Substitutions in a nanobody against a bacterial ATP synthase subunit

The starting design was a 123-residue nanobody modelled against a bacterial ATP synthase F1 complex delta/epsilon subunit N-terminal domain-containing protein.

Target: MRVSVISAERSVFDGEAESVVAPAYDGLVGILPRHAPFMTLLGEGIVRIRKSGTGEVTTRLEVKGGFLQVASNVVRIVARSARPADA

Starting nanobody: EVQLVESGGGLVQAGGSLRLSCAASGFTYDNYIDGWYRQAPGKQRVVVASIDPYGTTRYSNSVKGRFTISRDNAKNTVYLQMNSLKPEDTAVYYCAKHVLSKRGDDLDLKDYWGQGTQVTVSS

Predicted complex (target, then binder):
Amino acid sequence: MRVSVISAERSVFDGEAESVVAPAYDGLVGILPRHAPFMTLLGEGIVRIRKSGTGEVTTRLEVKGGFLQVASNVVRIVARSARPADA
Amino acid sequence: EVQLVESGGGLVQAGGSLRLSCAASGFTYDNYIDGWYRQAPGKQRVVVASIDPYGTTRYSNSVKGRFTISRDNAKNTVYLQMNSLKPEDTAVYYCAKHVLSKRGDDLDLKDYWGQGTQVTVSS
């Protein structure tokens, strides 16, 4: 599953992942490979990305606003702001 | 030129209902999500309901079970049915369209906002 996170027209993350957990405005959403298409608005919170081939270590990004799109096994996050969390 | 125009706001007693409408003109995008936002005095604007291109609706916890978002694509209009209104629902309500547009190889987020409509719920 390809994951792309963009903020301020810059790529903040682009890579393969086994899962994504994102802070939609109405709660956390979890996305696994081959998820049905949808879009949602983001609240504030942590995007957690688990990379393929590992049982640990996630990329953690603090996001504030934006949206998330799932289509054709691609997760696109366009965040109003995004930065590494607890780095 | 894209324009979003809200209507249907007003003064209502607690427990009452209102239906907001958001009429769009000049909007030709197909990759977007509709949202209803509200802003209470001294607070930041927050989303309360959304509907995606696939028809999936989402609601903030504060309005679940009381508010219903719907869309009439033939009329280019999005609705917010607000039932069981409470004084804490008093706010300016805005409709928005959030577009993911392609510009060559780049992706861009475009936001379109209405002017807002006042909803006042008296106790």
């Amino acid at each position: 599953m390809r994951v792309s996170v963009i903020s301020a027209e810059r790529s903040v993350f682009d890579g393969e992942a086994e899962s994504v957990v994102a802070p939609a405005y109405d709660g956390l959403v979890g996305i696994l490979p081959r998820h049905a298409p949808f879009m949602t608005l983001l609240g504030e919170g942590i995007v957690r990305i688990r990379k393929s081939g590992t049982g640990e270590v996630t990329t953690r990004l603090e996001v504030k606003g934006g949206f998330l799109q799932v289509a054709s096994n691609v997760v696109r996050i366009v965040a109003r702001s995004a930065r590494p969390a607890d780095a | 030129e894209v324009q979003l125009v809200e209507s249907g706001g007003g003064l209502v007693q607690a427990g009452g209902s209102l239906r907001l409408s958001c009429a769009a003109s000049g909007f030709t995008y197909d990759n977007y999500i509709d949202g209803w936002y509200r802003q209470a005095p001294g607070k930041q604007r927050v989303v309360v309901a959304s509907i995606d291109p696939y028809g999936t609706t989402r609601y903030s916890n504060s309005v679940k079970g009381r508010f219903t978002i719907s869309r009439d694509n033939a009329k280019n209009t999005v609705y917010l049915q607000m039932n069981s209104l409470k004084p804490e629902d008093t706010a300016v309500y805005y409709c928005a369209k959030h577009v993911l547009s392609k510009r060559g190889d780049d992706l861009d987020l475009k936001d379109y906002w209405g002017q807002g409509t006042q909803v006042t719920v008296s106790s």

The nanobody's CDR2 lay against target Tyr25, Asp26 and Pro37 through Thr40, while CDR1 touched the Met39–Leu41 strand and Gln69. CDR3 covered target Leu41, Phe67 and Val78 and reached toward Glu9 and Arg80. Numbering is sequential along each chain and follows no antibody scheme. All structures and effects on binding were computed, not measured. Each mutant was made from, and compared with, the best design so far, called the reference.

1. H98G removed a CDR3 side chain that rested on target Leu41. The mutant was expected to be a far weaker binder. It could not be placed reliably, perhaps because glycine left a gap and loosened the loop.

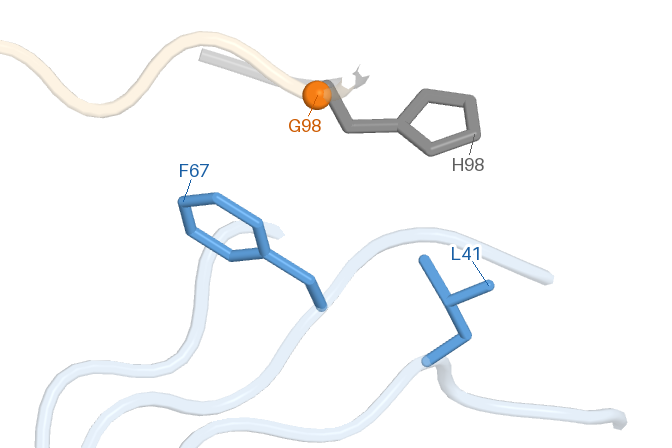
H98G overlaid on the reference pose, with the old side chain gray, the new residue orange, and target Leu41 and Phe67 blue. Here and below, any dashes link polar atoms that lie close in one sampled model; only those that persist from model to model count as bonds in the text.

2. S50Y enlarged a CDR2 serine that touched target Tyr25 and hydrogen-bonded to it through both backbone and side chain. A much weaker binder was predicted. No dependable pose emerged, suggesting there was little room for a second ring.

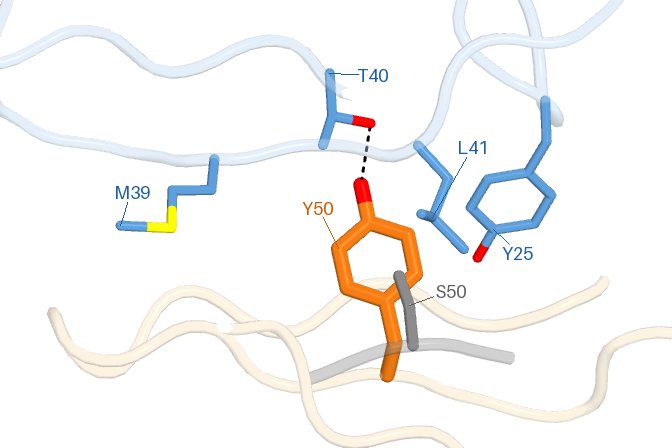
S50Y with target Tyr25, Met39, Thr40 and Leu41.

3. D108K reversed the charge of a CDR3 aspartate lying near the similarly negative target Glu9. Predicted binding was essentially unchanged, and the substitution was not kept. Lysine touched Glu9 and formed a salt bridge with it, so complementary charge alone seemed insufficient.

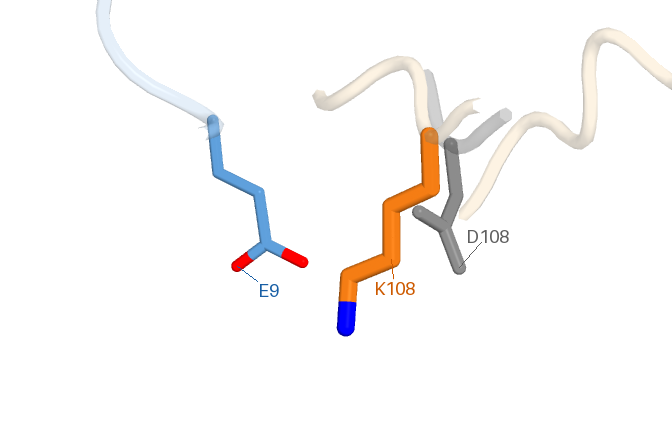
D108K beside target Glu9.

4. R58P replaced a CDR2 arginine that contacted target Tyr25, Asp26 and Thr40, with a backbone hydrogen bond to Tyr25 and a salt bridge to Asp26. This was expected to be a far weaker binder. Its placement was uncertain, plausibly because proline lacks both the charge and a backbone NH.

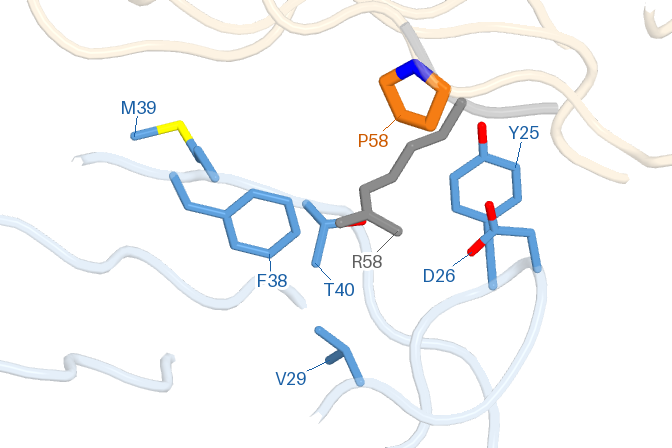
R58P with target Tyr25, Asp26 and Thr40.

5. H98L put an aliphatic side chain where the binder's histidine met target Leu41. Predicted binding fell sharply. The model gave no reliable arrangement, and hydrophobicity apparently could not stand in for histidine's shape or polarity.

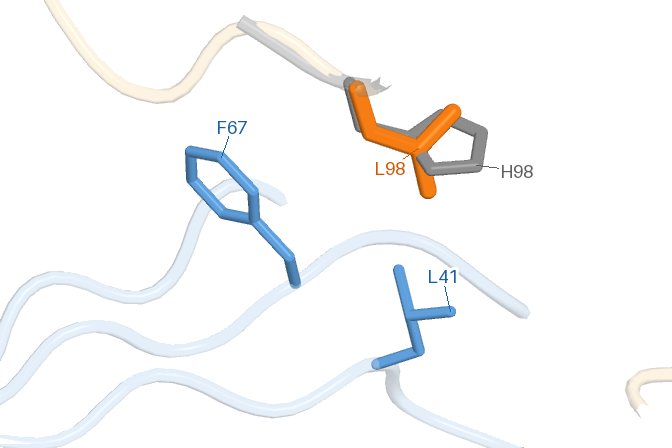
H98L overlaid on the reference pose, near target Leu41 and Phe67.

6. I33V/D52R shortened CDR1 Ile33, which lay across target Met39, Thr40 and Leu41, and replaced CDR2 Asp52, which touched Met39 and hydrogen-bonded to its backbone. The pair was expected to make a much weaker binder. No trustworthy pose was found; lost packing or arginine's bulk and charge could have been responsible.

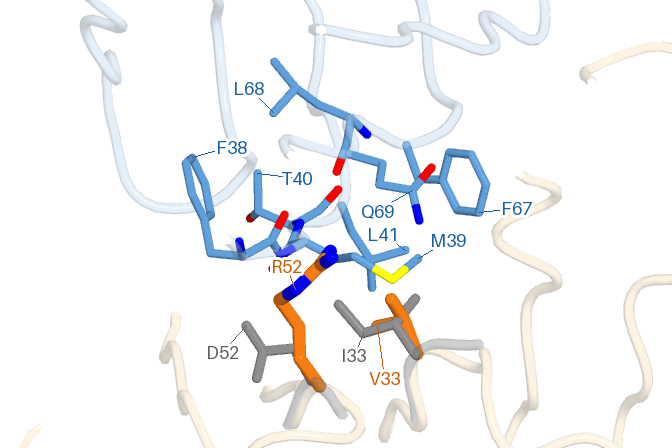
I33V/D52R overlaid on the reference pose, near target Phe38 through Leu41 and Phe67 through Gln69.

7. I33F/D52F put aromatic rings at the same two binder positions along the target's Met39–Leu41 strand. Again the prediction was a far weaker binder. The pose was unresolved, possibly through crowding or loss of the aspartate's hydrogen bond, and neither substitution could be singled out.

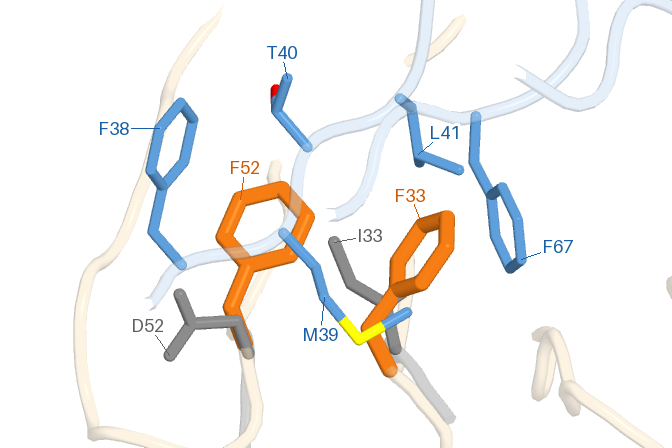
I33F/D52F overlaid on the reference pose, near target Phe38 through Leu41 and Phe67.

8. D108R exchanged the CDR3 aspartate near target Glu9 for arginine. The mutant was expected to be a stronger binder and became the reference. A salt bridge to Glu9 replaced the like-charge pairing, but lysine had made one too, so the contacts did not explain arginine's advantage.

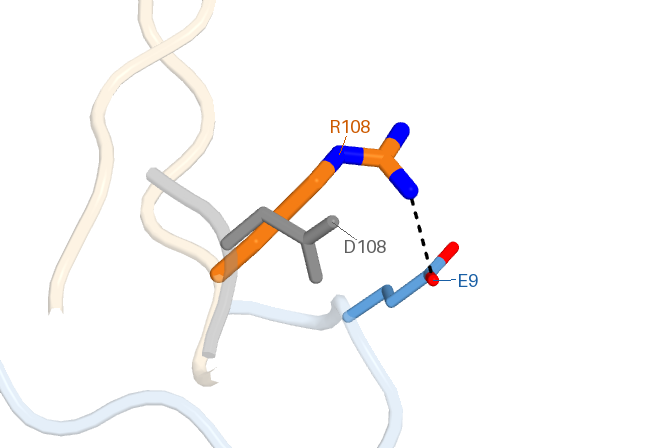
D108R beside target Glu9.

9. R58F swapped the binder arginine at target Tyr25, Asp26 and Thr40 for a neutral ring. A far weaker binder was expected. With no reliable pose to inspect, the likely inference was that aromatic bulk could not replace arginine's polar contacts.

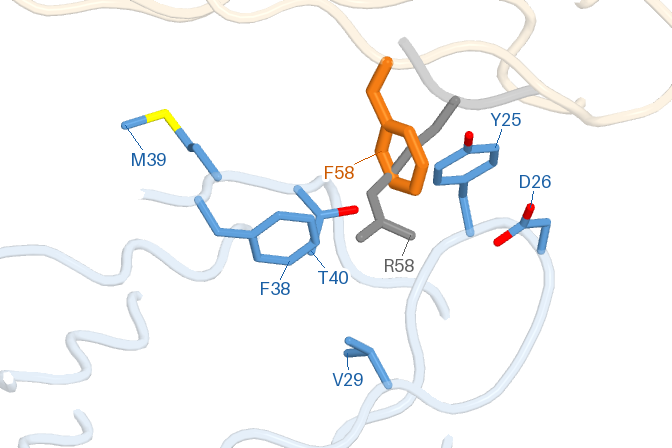
R58F with target Tyr25, Asp26 and Thr40.

10. Y54V trimmed a CDR2 tyrosine that leaned on target Pro37 and Phe38. The mutant was expected to be a weaker binder. Valine, probably too short, kept no steady target contact. Elsewhere, binder His98 gained a hydrogen bond to target Arg80, and binder Leu109 a contact with Val78, without making up the difference.

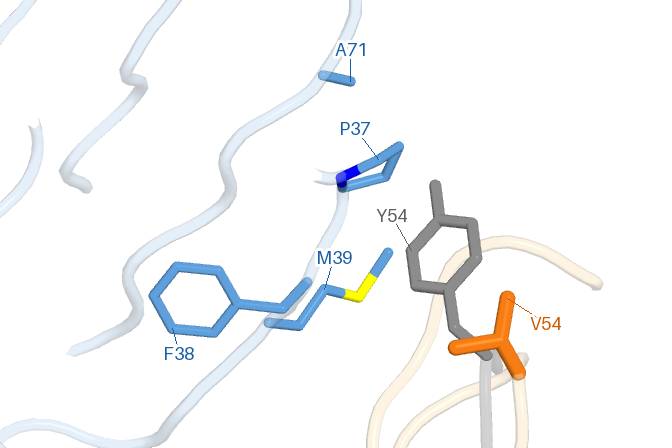
Y54V with target Pro37, Phe38, Met39 and Ala71.

11. D106T changed a CDR3 aspartate that had no persistent target contact. Predicted binding strengthened, and Thr106 joined Arg108 in the reference. Threonine sat against target Glu9 and hydrogen-bonded to its backbone, while binder Leu109 gained contact with target Val78. These additions, perhaps helped by removing a negative charge, apparently outweighed the loss of Arg108's salt bridge.

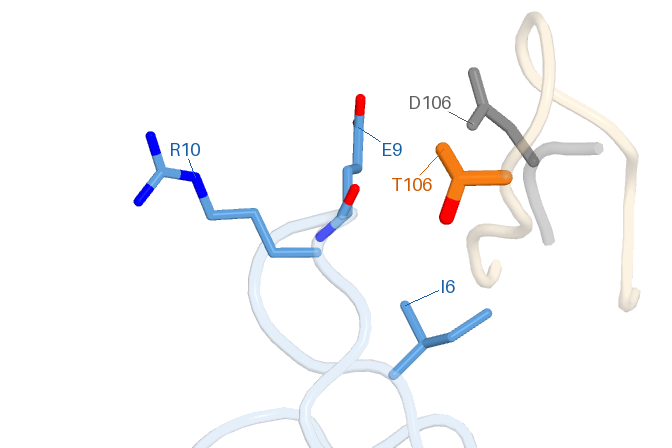
D106T with target Ile6, Glu9 and Arg10.

12. H98W enlarged the CDR3 ring resting on target Leu41. The result was expected to be a much weaker binder. Tryptophan touched target Leu41 and Arg80, and binder Tyr37 reached Leu41, but binder Thr106 lost its hydrogen bond to the Glu9 backbone. Taken with glycine and leucine, this suggested a site fitted closely to histidine.

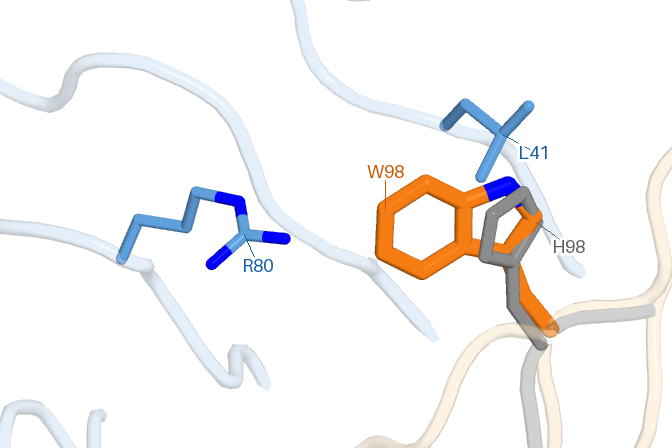
H98W with target Leu41 and Arg80.

13. R58E reversed the charge of the binder arginine that contacted target Tyr25 and paired with Asp26. Predicted binding was far weaker. The nanobody adopted a different pose, with Glu58 against target Ile46, Arg48 and Arg60 and salt-bridged to the last. Repulsion from Asp26 may have compounded the loss of arginine's contacts.

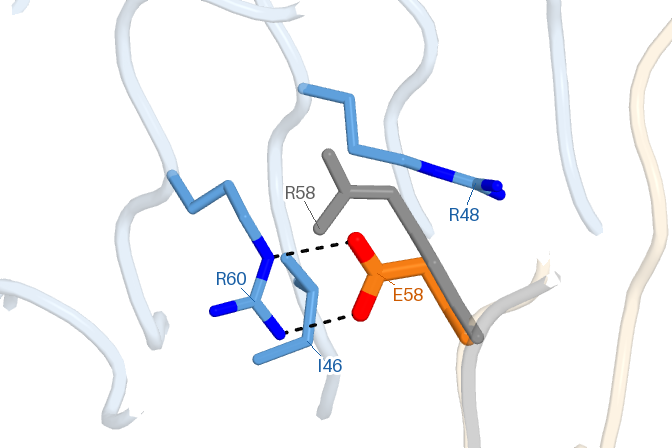
R58E with target Ile46, Arg48 and Arg60, the reference binder overlaid on the mutant's pose.

14. D52N/L100I neutralized the binder aspartate at target Met39 and reshaped a CDR3 leucine touching target Phe67, Gln69 and Val78. A weaker binder was expected. Asn52 kept the hydrogen bond to the Met39 backbone but lost its packing, and Ile100 no longer reached Gln69. Binder Val47 also left target Leu41, while binder Leu109 gained Arg80. Looser packing was a plausible cause, though it could not be assigned to either substitution.

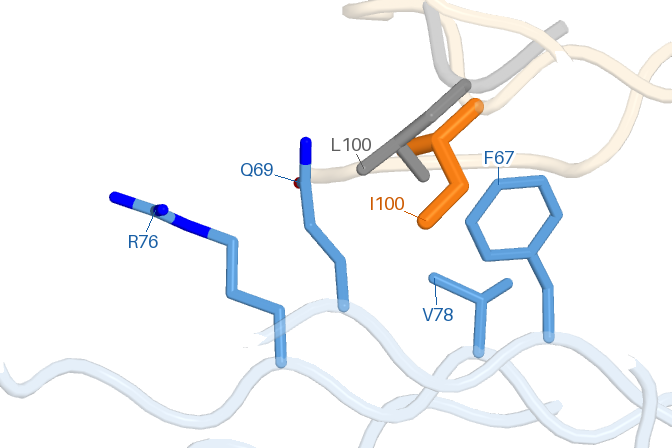
L100I with target Phe67, Gln69, Arg76 and Val78.

15. K102V/L107V altered two CDR3 residues, a lysine without steady target contact and a leucine against target Ile6 and Arg76. The mutant was expected to bind about equally well and was not carried forward. Val102 found no regular partner, and Val107 retained only Ile6. Binder Thr106 lost its hold on target Glu9, and binder Leu109 on Gly66; the contacts did not explain why these losses were tolerated.

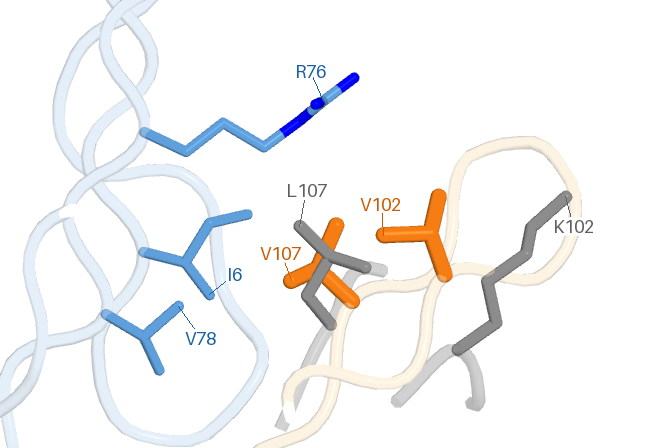
K102V/L107V with target Ile6, Arg76 and Val78.

16. D34M/L107V replaced a CDR1 aspartate lacking steady target contact and shortened the binder leucine at target Ile6 and Arg76. This mutant was expected to be a stronger binder and became the reference. Met34 made no lasting target contact, and Val107 shifted to target Val78. Binder Asn31, His98 and Leu109 gained contacts with target Met39, Phe67 and Arg80, respectively, while binder Val47 lost Leu41 and Leu109 lost Val78. Methionine may have helped the loops settle, but neither substitution was tested alone.

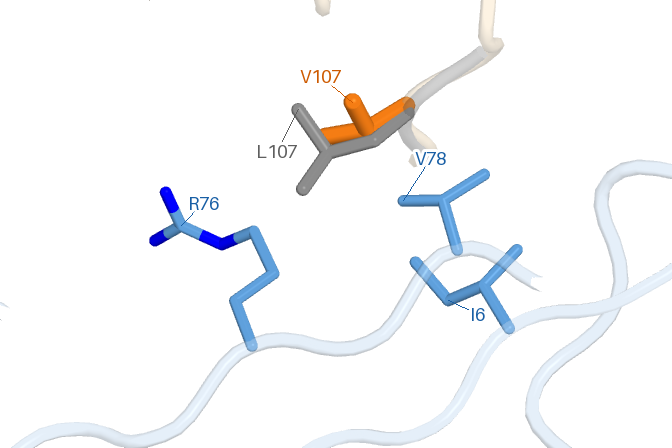
L107V with target Ile6, Arg76 and Val78.

The best design carried D34M/D106T/L107V/D108R. Its interface was modelled with confidence, and it was expected to be a far stronger binder than the start.

Final nanobody: EVQLVESGGGLVQAGGSLRLSCAASGFTYDNYIMGWYRQAPGKQRVVVASIDPYGTTRYSNSVKGRFTISRDNAKNTVYLQMNSLKPEDTAVYYCAKHVLSKRGDTVRLKDYWGQGTQVTVSS

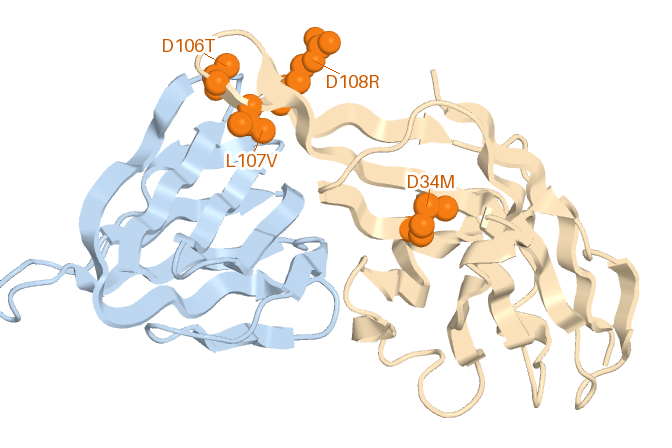
The final complex, with the target pale blue, the binder pale orange and side chains differing from the start as orange spheres.

For this target, the predictions favored a conserved CDR2: small, polar Ser50 at target Tyr25, positive Arg58 at Asp26, and aromatic Tyr54 over Pro37 and Phe38. The target's hydrophobic strands suited binder Ile33 and Asp52 along Met39, His98 on Leu41 and Phe67, and Leu100 on Phe67 and Val78, although positions 33, 52 and 100 were varied only in pairs.

Near target Glu9, the predictions preferred hydrogen-bonding Thr106 and Arg108 to aspartates; in the final model, binder Arg103 supplied the salt bridge. Binder Met34 and Val107 were favored as a pair. The changes to avoid in the binder were bulk at position 50, a short side chain at 54, large replacements for Asp52 alongside changes to Ile33, and replacement of Arg58 or His98, where every alternative tried greatly weakened predicted binding.